# Reading an antibody interface on YqfC, mutation by mutation

The target, putative sporulation protein YqfC from Eubacteriales: MLVFNMIRENISDNLKLPKEILLGASVLHVTGQYEIYIENYKNIIEYTDTLIKLQGKTCKMYITGKNLHIEYFNNEDMKIKGRFKNIEFV

The starting antibody Fv: VH: EVQLQQSGPELVKPGASVKVSCKASGYNIDQYIMYWVKQNHGESLEWIAYIMGIFDITFYNQKFQGKATVTLDKSSSTAFMHLNSLTSEDSAVYYCARYNGYYDFWGQGTLVTVSA VL: QAVVTQESALTTSPGETVTLTCRSSTGAITGGHTINWVQEKPDHLFSGLIGVGNKRVPGVPARFSGSLTGDKAVLTITGAQTEDEAIYFCALLDSRVVVFGGGTKLTVL

Co-folded model of the target and the binder:
């Protein structure tokens, strides 16, 4: 596994592509406890006003809180607002 | 490219129902939020509802609870808004609009006229 | 329920900078709110202009910019053009509730 990851990072550097895309990472930008901007997610598993479950490329992301809502989404990014309590990577 | 094509004008009697369609082309309809907006005769706008097709989840303006029902048919790439128990206050132009953090595409509007 | 207030009408001239405002009855509009700006031209031709984070909709000219000033949201048209004559609506998104302003009729003479 470690050698495979090293090879992937070398390829990314040589091709000058974003490492997040080549390595399959989702990117979360968290502002305070009220906004999460997510890039490079794969799918949305569950959505309630207290729990949002997302499928990333390498892991799942479980976001808990109050008054949670997805402000917008598309095939590349999304923005979630509310009062966040916990972000769990599964 | 991306287009939202709405159904034609409707002239209906009080108490009847109407179903407005909004056909999306150029993108996957369930990957974006779709808004429905009412433009009253005096130019004011009101939000009716929005639908998240991928979840089959709809959020309604409380004012339109029981009046409007919004659905989405993924196989035909078409959003629908059903208005029931029509009165003269429902006479308006109705729009669908795609939302992506901004309203980037709008339907051409559907005129609904409720006349005795 | 919030009431969103805009100037009913404004007049400007080609090349001038004009500022349209948007205020909420429930308090100051802050960075925690989302404001959308929408343009209506004759025959019910609607176009989005500005959205989340004051981002312009792709294809909207750079003369349109959004900002927050004091307690209110502002749409600025820097160097107004005759084709900018239109009605401009702001939409306030707070949680899941959307409220449109009454619209500002902009005349360019």
């Amino acid at each position: 596994m470690l050698v495979f990851n090293m090879i992937r990072e070398n390829i990314s550097d040589n091709l000058k592509l974003p490492k997040e895309i080549l390595l399959g990472a989702s990117v979360l930008h968290v502002t305070g406890q009220y906004e999460i901007y997510i890039e490079n997610y794969k799918n949305i598993i569950e959505y309630t006003d207290t729990l949002i479950k997302l499928q990333g490329k390498t892991c799942k992301m479980y976001i808990t809180g109050k008054n949670l809502h997805i402000e917008y989404f598309n095939n590349e990014d999304m923005k979630i607002k509310g009062r966040f309590k916990n972000i769990e990577f599964v | 490219e991306v287009q939202l094509q709405q159904s034609g004008p409707e002239l209906v009697k009080p108490g009847a129902s109407v179903k407005v369609s909004c056909k999306a082309s150029g993108y996957n309809i369930d990957q974006y939020i779709m808004y429905w907006v009412k433009q009253n005769h005096g130019e004011s706008l009101e939000w009716i509802a929005y639908i998240m097709g991928i979840f089959d989840i709809t959020f309604y303006n409380q004012k339109f609870q029981g009046k409007a029902t919004v659905t989405l048919d993924k196989s035909s790439s078409t959003a629908f808004m059903h208005l029931n128990s029509l009165t003269s206050e429902d006479s308006a132009v109705y729009y669908c609009a795609r939302y992506n953090g901004y309203y980037d595409f709008w339907g051409q509007g559907t005129l609904v006229t409720v006349s005795a | 329920q919030a009431v969103v207030t805009q100037e009913s009408a404004l007049t400007t001239s080609p090349g001038e900078t004009v500022t349209l405002t948007c205020r909420s009855s429930t308090g100051a509009i802050t960075g925690g709110h989302t404001i959308n700006w929408v343009q209506e031209k004759p025959d019910h031709l609607f176009s989005g202009l500005i959205g989340v984070g004051n981002k312009r909709v792709p294809g909207v000219p750079a003369r349109f910019s959004g900002s927050l000033t004091g307690d209110k949201a502002v749409l600025t048209i820097t160097g107004a053009q005759t084709e900018d004559e239109a009605i401009y609506f702001c939409a306030l998104l707070d949680s899941r509730v959307v409220v449109f302003g009454g619209g500002t009729k902009l005349t360019v003479l």

The site is a surface of strands carrying I44, Y47, H69 through F73, K79 and K81, with N74 in an adjoining loop. Antibody residues carry H: or L: for the heavy or light chain, numbered sequentially along each; target residues have no prefix. Every structure and binding effect here is computed, not measured. Each mutant is compared with the working design, the best so far.

## The heavy-chain loops

Statement: H:M52L/H:F55Y would impair recognition of the target. True?

Result: True, predicted recognition is impaired. Both CDR-H2 positions lose I70. The tyrosine hydrogen-bonds to the I44 backbone but gives up Y47, perhaps a poor trade of nonpolar contact for polar. This pair alone cannot show which mutation is responsible.

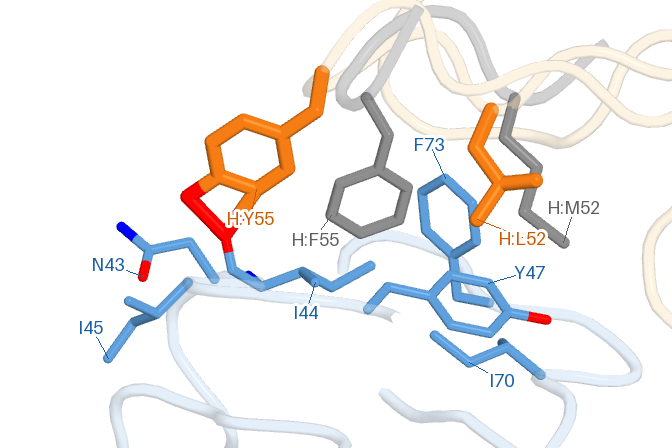
H:M52L/H:F55Y near I44, Y47, I70 and F73, with old side chains gray, new ones orange and target residues blue. The close-ups each come from a single predicted structure, whose polar contacts are dashed; a bond that most other predictions lack is treated as absent in the text.

Is it true that H:D30V would leave binding unaffected?

Result: Yes, predicted binding is essentially unchanged. Aspartate and valine both merely graze F73, so this CDR-H1 position seems too peripheral for its charge to matter.

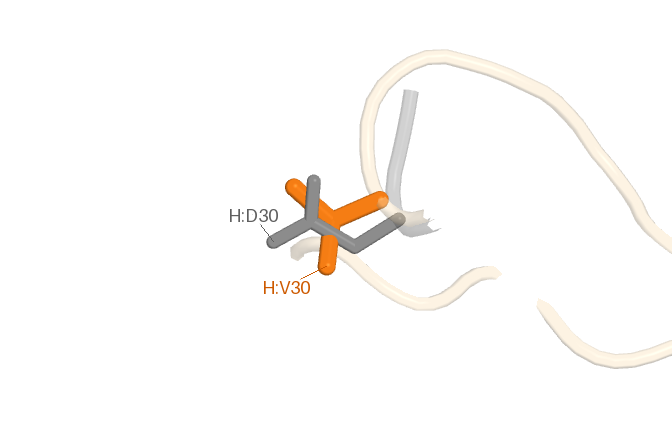
H:D30V, with no target residue close enough to be drawn.

Is complex formation favoured or disfavoured by H:G101Y?

Result: Neither, in the model. Where the CDR-H3 glycine only brushed Y72, tyrosine rests against it and hydrogen-bonds to N74. But the pose shifts, and H:Y32 loses N74 while H:M52 loses I70. Gains and losses may cancel.

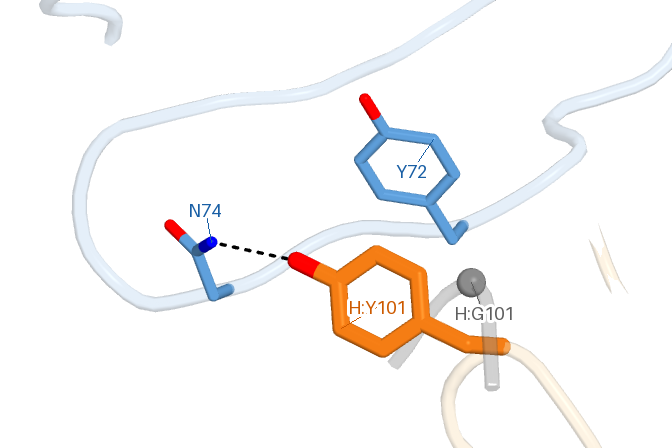
H:G101Y beside Y72 and N74.

## Around H69, N74 and Y47

Is the L:R96Y mutant worse at binding than the working design?

Result: No, it is predicted to be equivalent. The CDR-L3 arginine lies against H69 and hydrogen-bonds to the L68 backbone, whereas tyrosine hardly reaches H69. The arginine's contacts appear dispensable.

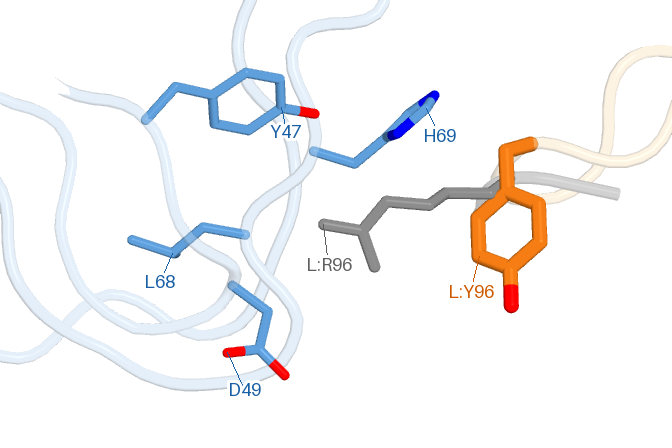
L:R96Y with Y47, D49, L68 and H69.

Statement: H:Y32V would impair recognition. True?

Result: Not true; computed recognition holds steady. Valine keeps the tyrosine's contact with N74, suggesting that no ring is needed here.

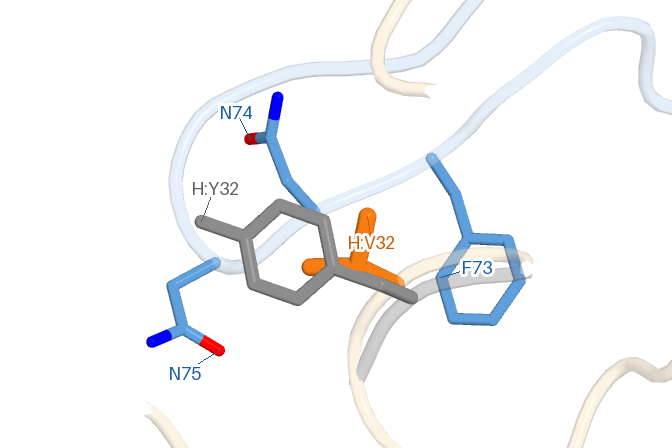
H:Y32V near F73, N74 and N75.

Would H:M52L on its own leave binding unaffected?

Result: No, predicted binding drops. Leucine still meets Y47, I70 and F73, so its contact partners do not explain the decline, although L:S95 loses its backbone hydrogen bond to H69. Flexible, unbranched methionine may fit this hydrophobic patch better.

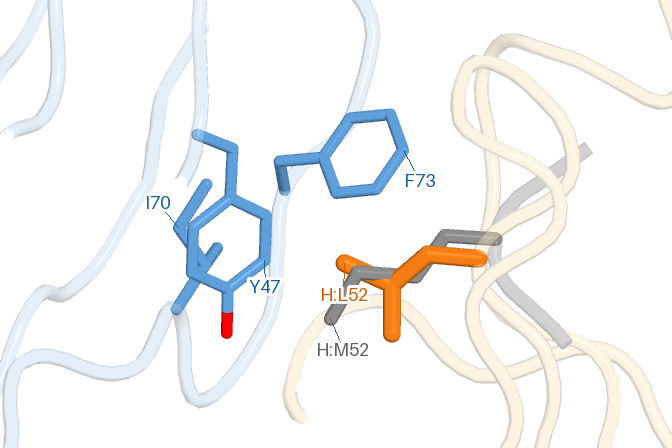
H:M52L among Y47, I70 and F73.

Is complex formation favoured or disfavoured by H:F55Y/L:R96T?

Result: Favoured, by prediction, and this becomes the working design. H:Y55 keeps I44 but trades Y47 and I70 for N43 and F73. L:T96 leaves L68 and H69 for Y47 and D49. In the shifted pose, H:Y99 and H:N100 hydrogen-bond to the backbone of E71 and F73, and the L:G31 backbone bonds to K81. The gain may come from this reseating, and neither mutation can claim it alone.

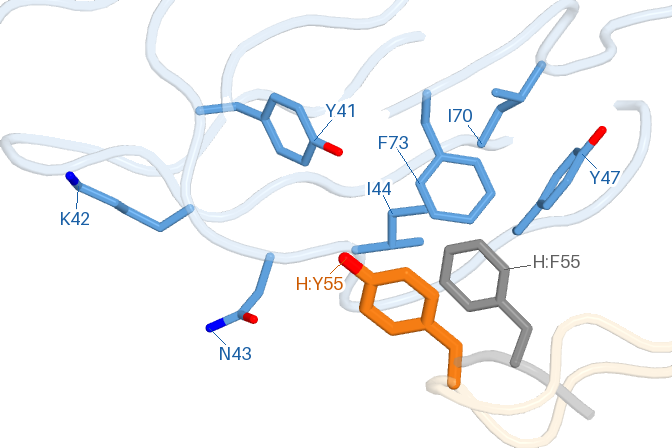
H:F55Y, from H:F55Y/L:R96T, near N43, I44, Y47, I70 and F73.

## The light-chain side, from D49 to G82

Does L:S95E bind worse than the working design?

Result: Yes, it is predicted to be far worse. Serine hydrogen-bonds to D49, touches N67 and bonds to H69 through its backbone. Glutamate retains only a contact with H69, and L:H33 loses its backbone bond to K81. A longer, negative side chain probably sits badly beside acidic D49.

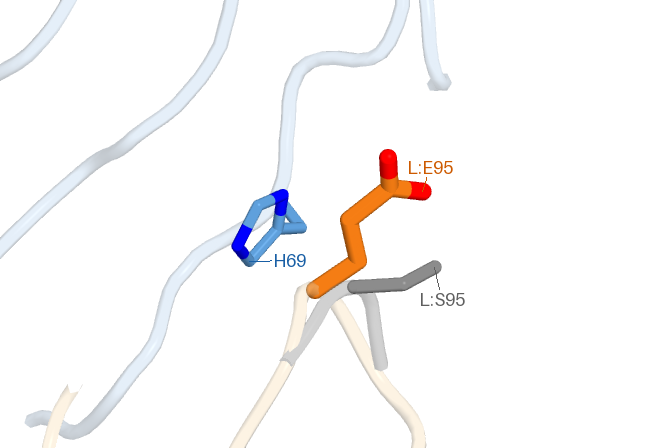
L:S95E beside H69, with the old binder laid onto the new pose.

Statement: H:N100S/L:G31W/L:L93I would impair recognition. True?

Result: True, predicted recognition falls sharply. Serine loses the asparagine's bond to the F73 backbone. Tryptophan reaches Y34, but the glycine's backbone bond to K81 disappears, and isoleucine lets go of H69. The pose shifts too. Lost hydrogen bonds are a plausible cause, though blame cannot be divided.

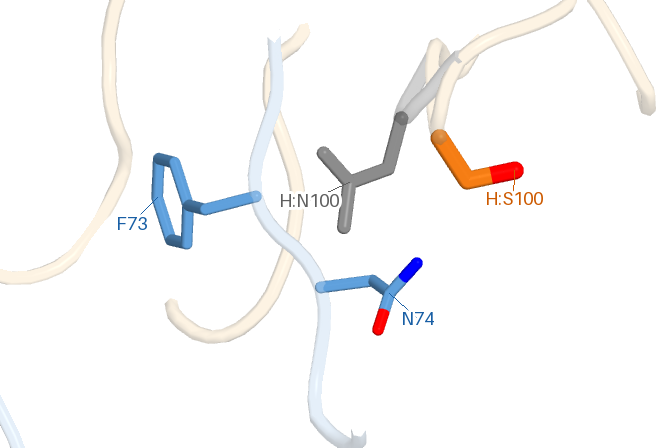
H:N100S, from the triple mutant, near F73 and N74, with the old binder laid onto the new pose.

Is it true that L:G32A would leave binding unaffected?

Result: No, predicted binding rises, and the mutation joins the working design. The CDR-L1 glycine only skims Y34, H69, K81 and G82, while alanine settles against G82. Its methyl group probably fills a small gap without disturbing other contacts.

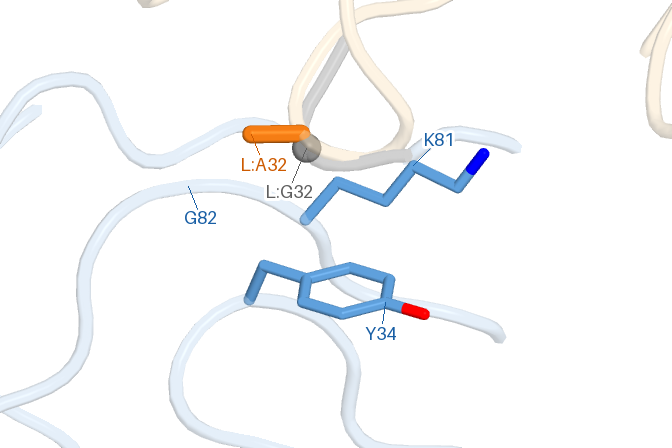
L:G32A with Y34, K81 and G82.

## Both chains across the strands

Is complex formation favoured or disfavoured by H:Y55V/H:F59V/L:L93Q?

Result: Disfavoured, in the model. H:V55 touches I44 and Y47 but lacks the tyrosine's N43 and F73 contacts and its hydrogen bond to Y41. H:V59 loses Y47, L:Q93 loses H69, and the pose moves. Shrinking both rings may leave this surface poorly covered, though the glutamine could also contribute.

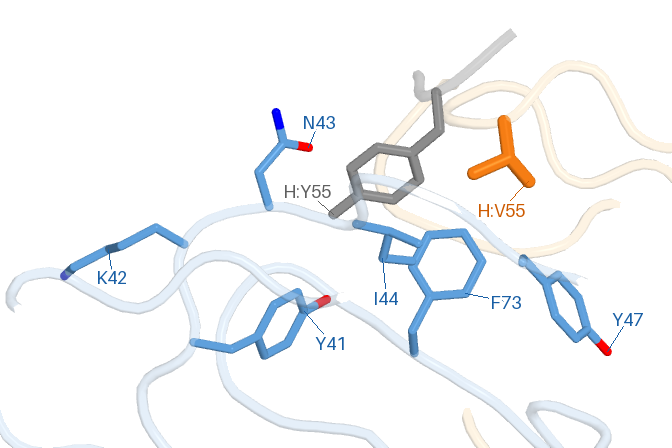
H:Y55V, from the triple mutant, near Y41, N43, I44, Y47 and F73.

Is H:Y99K/H:N100Y/L:A32Y a worse binder than the working design?

Result: Yes, it is predicted to be worse. H:K99 and H:Y100 forfeit the bonds to the E71 and F73 backbone, although H:Y100 bonds to N74. L:Y32 keeps G82, adds Y34 and N67, and hydrogen-bonds to R83, while L:S95 loses N67 and its bond to H69. The added bulk apparently fails to repay these losses.

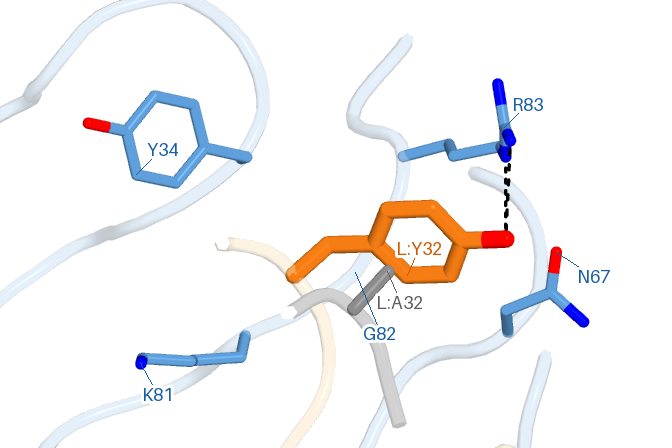
L:A32Y, from the triple mutant, with Y34, N67, G82 and R83.

Statement: H:M52R/H:N100L/L:S95R would impair recognition. True?

Result: True, predicted recognition is far poorer. The model cannot place this mutant reliably, so its contacts are unknown. Chemistry suggests several problems: a charge replaces methionine against Y47 and F73, leucine cannot make the asparagine's hydrogen bond, and arginine may crowd the serine's spot by D49 and N67.

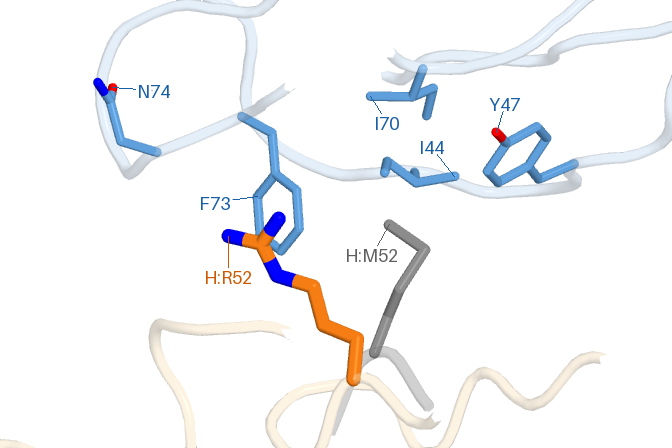
H:M52R near Y47, I70 and F73, with the triple mutant laid onto the earlier design's pose.

Would H:I33F/H:Y55F/L:L93R leave binding unaffected?

Result: No, predicted binding rises, and all three mutations are kept. H:F33 spans I70 through F73, where isoleucine met only F73. H:F55 gives up Y41, N43 and F73 to lie along I44 through Y47. L:R93 meets E71 instead of H69, a plausible charge match. The pose shifts, bringing H:Q31 to N74 and N75 while L:A32 leaves G82. Broader aromatic contact may help, but no mutation is isolated.

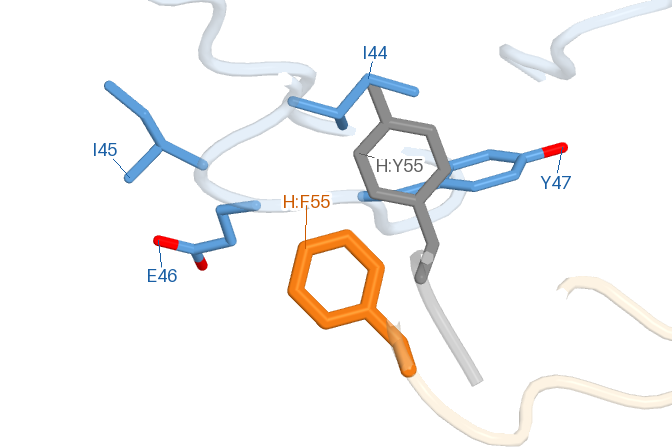
H:Y55F, from the triple mutant, along I44, I45, E46 and Y47, with the old binder laid onto the new pose.

Is complex formation favoured or disfavoured by H:Q31N/L:G53S/L:T96M?

Result: Strongly disfavoured, by prediction. H:N31 touches N74 but loses the glutamine's N75 contact and backbone-to-backbone bond with N74. L:M96 swaps H69 for Y47, T48 and D49, while H:I57 loses Y47. L:53 makes no stable target contact as either residue, though removing glycine could strain CDR-L2. Any of the three may contribute.

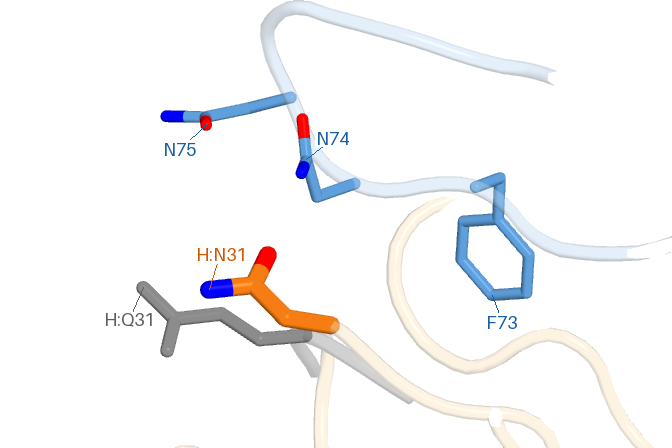
H:Q31N, from the triple mutant, near F73, N74 and N75, with the old binder laid onto the new pose.

## What YqfC wants from a binder

The best design carries H:I33F/L:G32A/L:L93R/L:R96T, with H:55 back at phenylalanine. It is predicted to bind far better than the start, and its modelled interface is confident.

Final sequence: VH: EVQLQQSGPELVKPGASVKVSCKASGYNIDQYFMYWVKQNHGESLEWIAYIMGIFDITFYNQKFQGKATVTLDKSSSTAFMHLNSLTSEDSAVYYCARYNGYYDFWGQGTLVTVSA VL: QAVVTQESALTTSPGETVTLTCRSSTGAITGAHTINWVQEKPDHLFSGLIGVGNKRVPGVPARFSGSLTGDKAVLTITGAQTEDEAIYFCALRDSTVVVFGGGTKLTVL

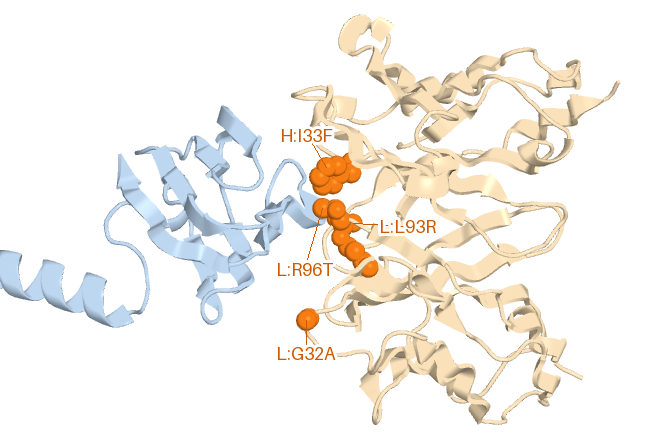
The final complex, with the target pale blue, the binder pale orange and side chains that differ from the start as orange spheres.

The predictions favour aromatic and hydrophobic cover over I44–Y47 and I70–F73: phenylalanine at H:33, rings at H:55, H:59 and H:99, and methionine at H:52. Polar partners complete the site, with H:Q31 and H:N100 at N74, L:T34 bonding to E71 and K81, and L:R93 beside E71. Small residues suit the light chain: alanine at L:32, serine at L:95 and threonine at L:96. Much of this evidence comes from combined mutations.

The clearest things to avoid are leucine at H:52 and glutamate at L:95, each predicted to weaken binding alone. Every combination that replaces H:N100 also fares worse. H:30, H:32 and H:101 tolerate the substitutions tried, without predicted benefit, and extra contacts seem to help little when they displace existing ones.